Q: The target is exodeoxyribonuclease III from Eupercaria, possibly a single domain of it: MTALNLISVNARGLNIPHKRTSVLEYLRKKNIDFAMIQESHLLCKDAGRLANRIYHPIATSSAATKSKGVMVLCKRKLKFDVIGSWVDDAGRIAIAKIRMDGKNIALISAYAPNVFDVAFYELLTKSLLDLTGFHVVLGADFNAVWDSSMDRTGGIESRDQRLASEALRQWATDTGMVDIWRMLNPSLKDFSFYSGRHSNEASV

The starting design is a minibinder: SNPFKKSKNPKDMKKAAKKIKKLQKKYPELKLEVDFEKVEIRVYDEDGELLGYIDGNSYKGLMDELEYFLKV

Folding the sequences together gives this model.
């Protein structure tokens, strides 16, 4: 299997044309194959604007307003089949299911609420249960640190931040996810990548 | 949608129209569909698939974005 270059990017709004161009050029320069985008702020009708001759979206979720928004982008020339997708209706979860080089892969872009929200994590967990037999790659902005003692630099942690961090760790434990971003790119500290197994078939 | 007013300078529109014609000839495998009122361009491949749609706040900005889009 040829190595794939993956990235998770919190874009913080893509309604300005030059910013969309800058993001796509950034991906091209890093030779990214699949990108998980958070905070696109693009309405459903505008999600297709994040595309050029090299990249296009294969799963998008938009909110009703110019806020939130998640996307999975891919290189157009990659050889794979899109075998399904699932997106929420709030601009927080987008899943592209692909078959590539004989493997079933689920690529997930997720954007968690900034306050603790059990419903979000239950929805994400439910979505993972439908991915039996898939290699799961999660690019997410959880609005919480993976390990608040390691990644925080002196700020006062609110009760909501602490609860969000605890929920994130519990969710990762319950689902078997790991922070793949740090394992693959230890010198880069952007956003958390997670990869997990949901069946014995996914482990082979 | 965009709260900022788009600049629709007629002199710049005329320059953009000429440049789009030149670019269309340079990329015969593509179809450049311009909407001068919205300051937008849709780009399609030979099979009619939409490769992207580009916008700008002025015709000069639109042309910069189109030229970059075509270069990559």

A: All structures and binding effects here are model predictions, and experiments might show something different.

Q: Does Val72→Leu in the binder help or hurt?

A: Neither, by prediction. This terminal loop residue trades packing on the target's Ile54 for Asn52 and Arg53, while the binder's Glu65 loses contact with target Pro17. The starting design remains the running best.

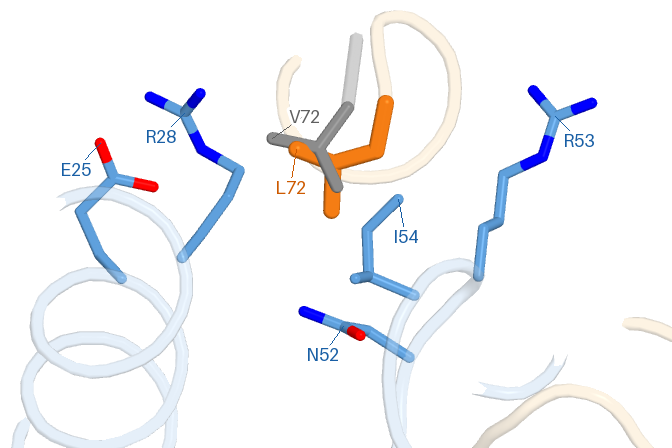
Val72→Leu near target Asn52, Arg53 and Ile54, with the old side chain gray, the new one orange and target residues blue. Throughout, dashed lines are the polar contacts of just the one model drawn; a bond that most other predictions lack is treated as absent in the text.

Q: After Phe69→Gln, does the binder attach better?

A: No, it is predicted to attach far less well. Phe69, on the second helix, packs against the target's Asn52 and Arg53, whereas the glutamine variant has no reliable placement. A flexible polar chain probably cannot replace the ring's broad, flat surface.

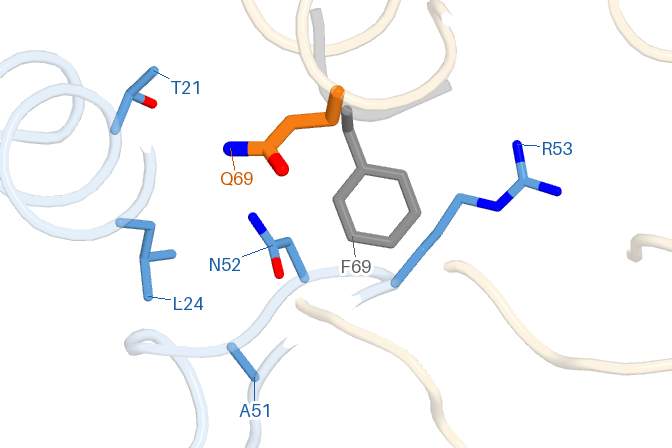
Phe69→Gln, laid onto the earlier design's pose, near target Asn52 and Arg53.

Q: Does Glu40→Asp do anything to binding?

A: Yes, it greatly strengthens predicted binding. Both acids form a salt bridge from the second strand to the target's Arg49, but now the binder's Asp55 also packs against that arginine. The shorter side chain may hold Arg49 in a better position between the acids. This variant becomes the running best.

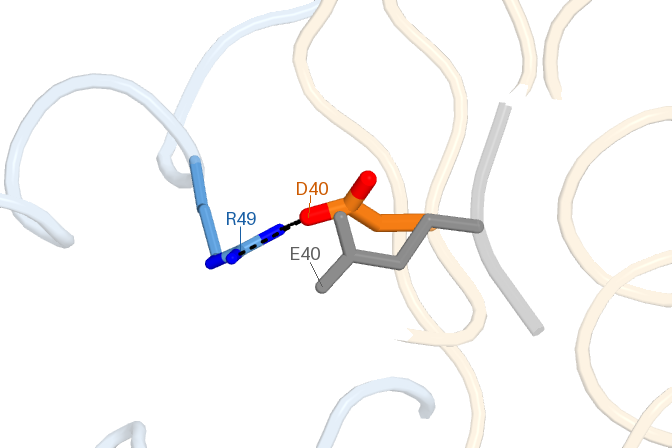
Glu40→Asp beside target Arg49.

Q: Is Asn57→Leu harmful or helpful to the complex?

A: Very helpful, in the model. Asparagine in this loop only grazes the target's Pro17, while leucine packs against it, plausibly because proline's nonpolar ring suits a hydrophobic partner. The binder's Phe4 also gains contact with target Ile16, although its Lys6 comes near the similarly charged target Arg49. The running best now carries Glu40→Asp/Asn57→Leu.

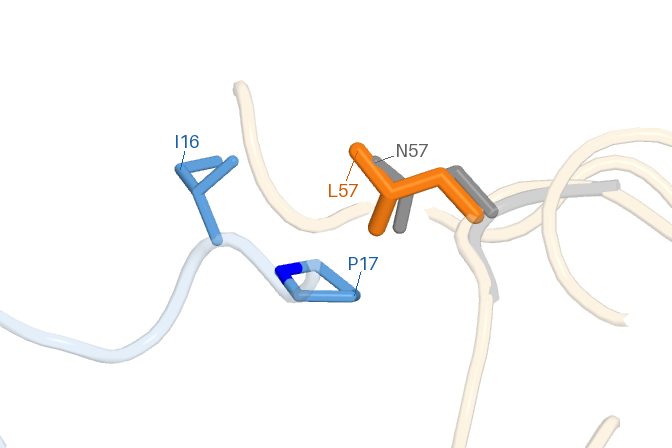
Asn57→Leu near target Ile16 and Pro17.

Q: Does Leu57→Tyr help or hurt?

A: It hurts predicted binding. Tyrosine still packs on the target's Pro17, and the binder's Lys6 no longer sits near target Arg49, so the contacts don't explain the loss. The large, rigid ring may simply fit less well. Leucine stays.

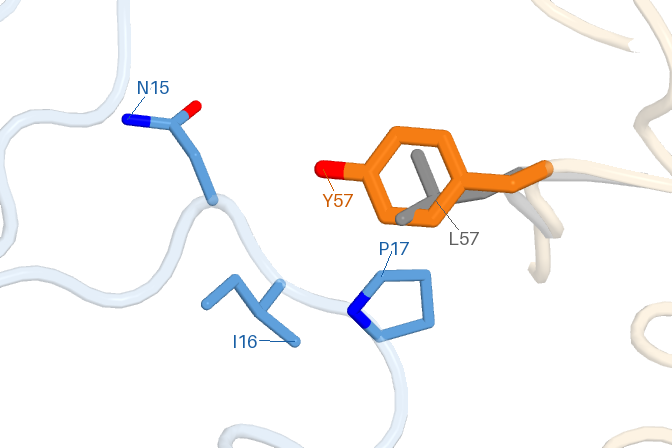
Leu57→Tyr near target Asn15, Ile16 and Pro17.

Q: With Tyr53→Phe, does the binder attach better than the running best?

A: No, predicted binding is about as before. Tyr53, on the third strand, packs on the target's Gly48 and Arg49 and hydrogen-bonds to that arginine. Phenylalanine keeps the packing without the bond, suggesting that the ring matters more than the hydroxyl. Tyrosine is retained.

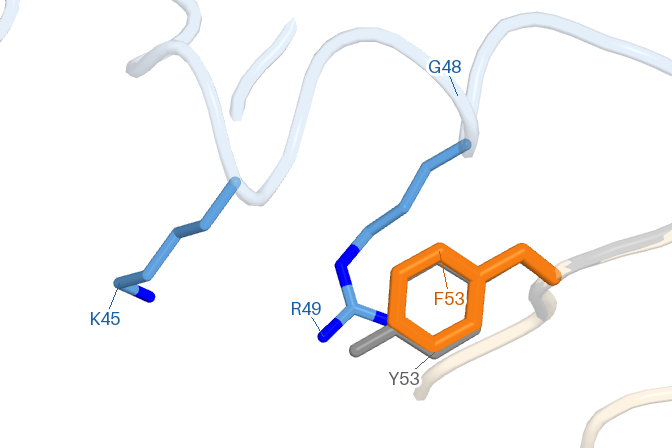
Tyr53→Phe beside target Gly48 and Arg49.

Q: Does Tyr53→Trp affect binding at all?

A: Yes, it is expected to weaken it. Tryptophan packs on the target's Arg49 but loses both the hydrogen bond and the contact with target Gly48. Since phenylalanine manages without that bond, the likelier cause is the double ring's poorer fit against the glycine.

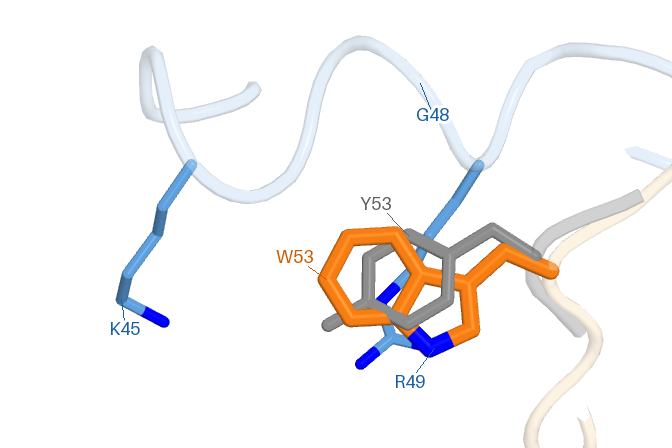
Tyr53→Trp beside target Gly48 and Arg49.

Q: Is Val72→Ile harmful or helpful?

A: Neither; it is computed to be roughly neutral. Packing shifts from the target's Ile54 to Asn52. Valine, leucine and isoleucine all fare similarly, so the chain's end seems tolerant of these shapes. Valine stays.

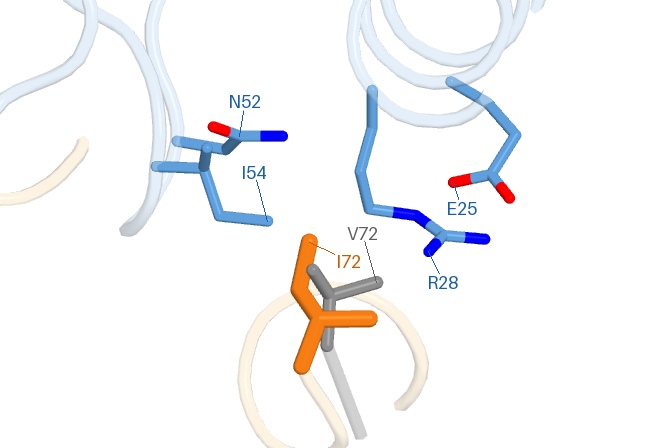
Val72→Ile near target Asn52 and Ile54.

Q: Does Asp40→Trp help or hurt?

A: It hurts badly in the prediction. Aspartate both packs and pairs its charge with the target's Arg49; with tryptophan, the model cannot settle on a binding arrangement. Lost charge and added bulk could both contribute.

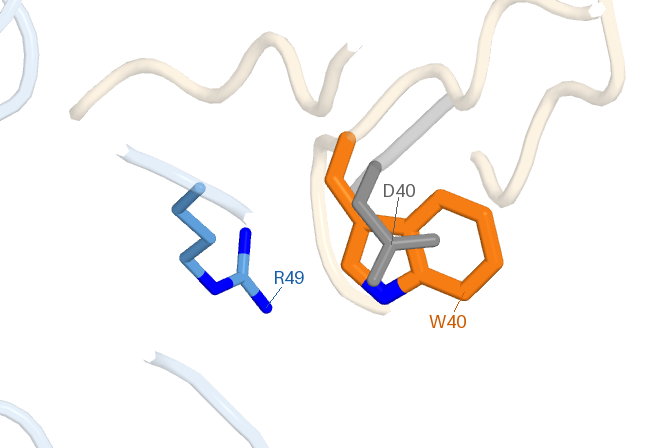
Asp40→Trp beside target Arg49.

Q: Does the binder attach better after Gly56→Trp?

A: No, its predicted attachment is far poorer. This loop glycine lies at the fringe of the target's Pro17, and the variant's position on the target is uncertain. There may be no room for tryptophan, or the loop may need backbone angles that favor glycine.

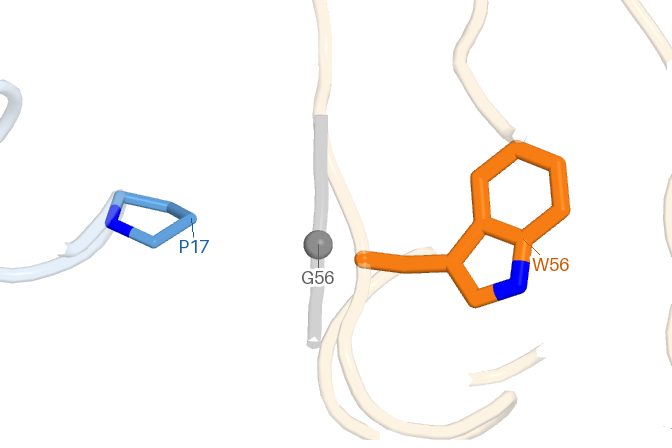
Gly56→Trp near target Pro17.

Q: Does Glu65→His do anything to binding?

A: Yes, it weakens modelled binding. From the second helix, both residues pack on the target's Pro17 and His18, but only glutamate hydrogen-bonds to target Thr21. Losing that bond is a plausible cause, as is losing a negative charge near a basic surface.

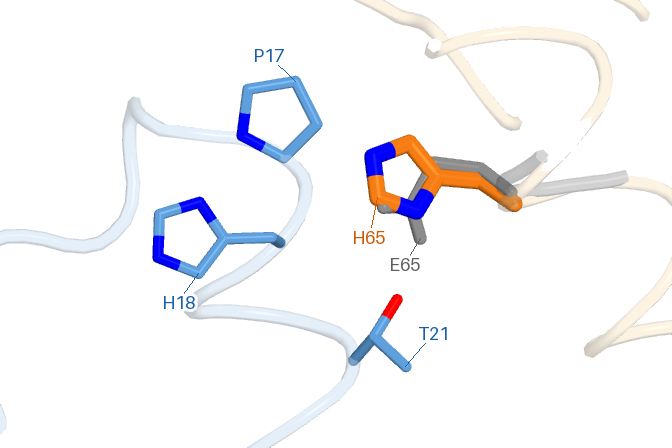
Glu65→His near target Pro17, His18 and Thr21.

Q: Is Leu57→Ile harmful or helpful to the complex?

A: Harmful, by prediction. Packing on the target's Pro17 persists, but the binder's Phe4 loses contact with target Lys66. Isoleucine branches closer to the backbone and may seat the loop differently. With tyrosine also behind leucine, shape appears to matter as well as hydrophobicity.

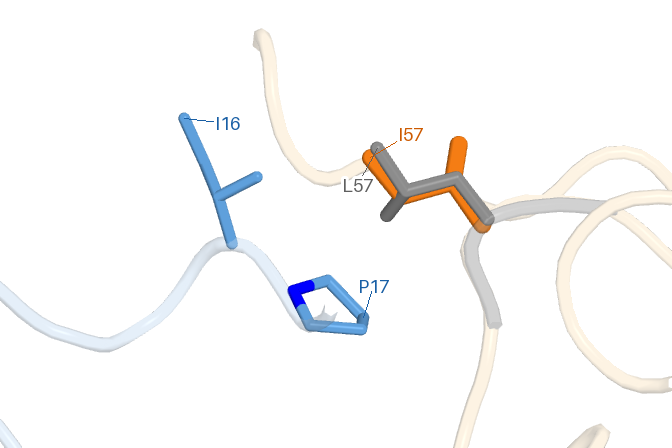
Leu57→Ile near target Ile16 and Pro17.

Q: Does Leu70→Thr help or hurt?

A: It is predicted to hurt greatly. Leu70, on the second helix, hydrogen-bonds through its backbone to the target's Arg53, and the threonine variant yields no dependable complex. Threonine has the same backbone atoms, so the effect is probably indirect: it is less suited to helices and may unsettle this one.

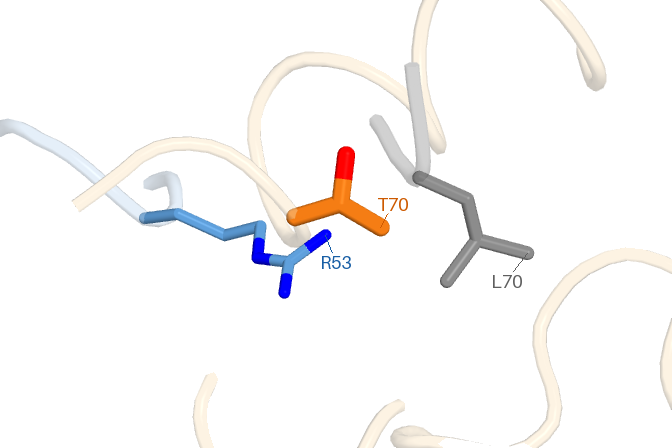
Leu70→Thr, laid onto the earlier design's pose, near target Arg53.

Q: After Leu51→Ala, does the binder attach better?

A: No, it is expected to attach much less well. The backbone hydrogen bond from this third-strand position to the target's Arg76 survives, so the contacts leave the drop unexplained. Leucine's bulk may support the binder's own structure.

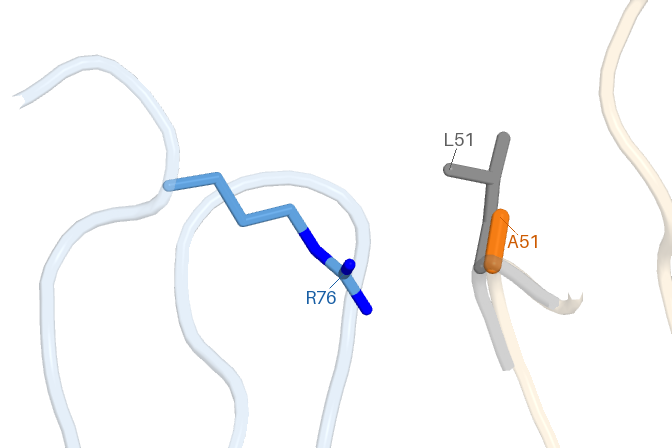
Leu51→Ala beside target Arg76.

Q: Does Asp55→Ser change binding at all?

A: Yes, it sharply weakens predicted binding. Asp55, on the third strand, forms salt bridges with the target's Arg20 and Arg49 and packs on the latter. With serine, how the binder docks becomes unclear, probably because a neutral hydroxyl cannot balance the arginines' charge.

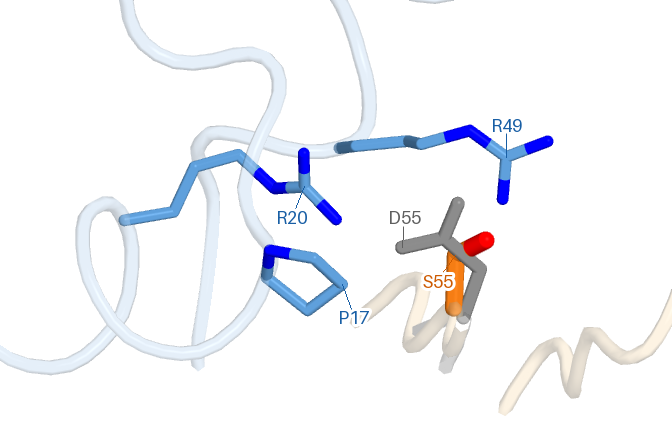
Asp55→Ser, laid onto the earlier design's pose, near target Arg20 and Arg49.

Q: Is Gln24→Glu harmful or helpful?

A: Neither; the model finds it roughly neutral. This position on the binder's first helix makes no consistent contact with the target as either residue, so the added charge seems to have no partner there. Glutamine is kept.

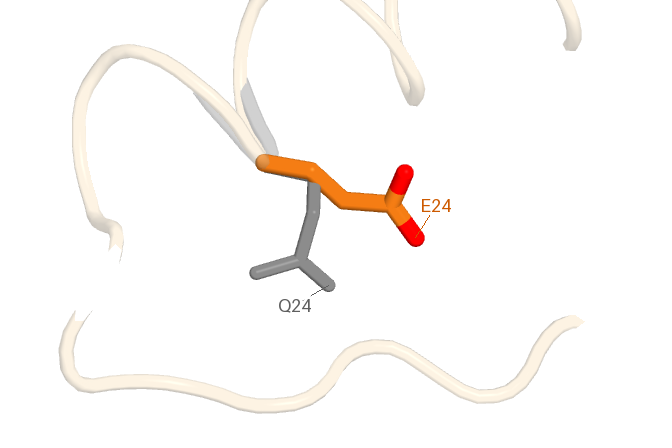
Gln24→Glu, with no target residue close enough to be drawn.

Q: Does Lys21→Ala help or hurt?

A: Neither, according to the prediction. Also on the binder's first helix, neither lysine nor alanine engages the target steadily, which probably explains the indifference. The running best is unchanged.

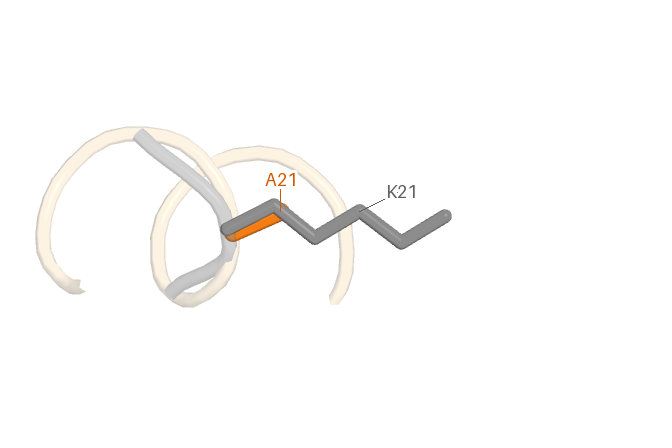
Lys21→Ala, with no target residue close enough to be drawn.

Q: Which design is best overall?

A: The one carrying Glu40→Asp/Asn57→Leu, which is predicted to bind far better than the start and has a confidently modelled interface: SNPFKKSKNPKDMKKAAKKIKKLQKKYPELKLEVDFEKVDIRVYDEDGELLGYIDGLSYKGLMDELEYFLKV

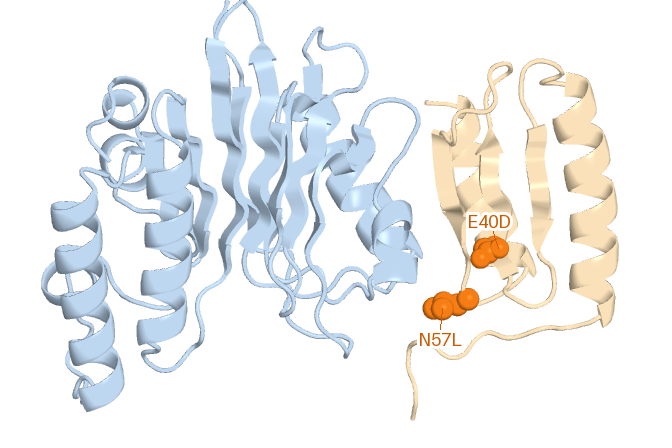
The whole final complex, with the target pale blue, the binder pale orange and the side chains that differ from the start as orange spheres.

Q: What does this target want from a binder?

A: The predictions favor short acids facing its arginines: binder Asp40 against target Arg49, and Asp55 between target Arg20 and Arg49. The binder's Glu65 is preferred to histidine beside target Thr21.

They also favor well-fitted packing: leucine at binder position 57 on target Pro17, tyrosine or phenylalanine at 53 over target Gly48 and Arg49, and phenylalanine at 69 against target Asn52 and Arg53. The binder's Leu51 and Leu70 are worth keeping, even though they hydrogen-bond to the target through the backbone. Further contacts, untested by mutation, join binder Phe4 to target Asn15, Ile16 and Lys66, binder Glu49 to target Arg76, and binder Tyr68 to target Thr21 and Glu25.

Binder positions 21, 24 and 72 tolerate the mutations tried. The predictions argue against neutralizing the tested interface acids, placing tryptophan at 40, 53 or 56, putting small or polar residues in place of Leu51, Phe69 or Leu70, and assuming that any hydrophobic side chain will serve at 57.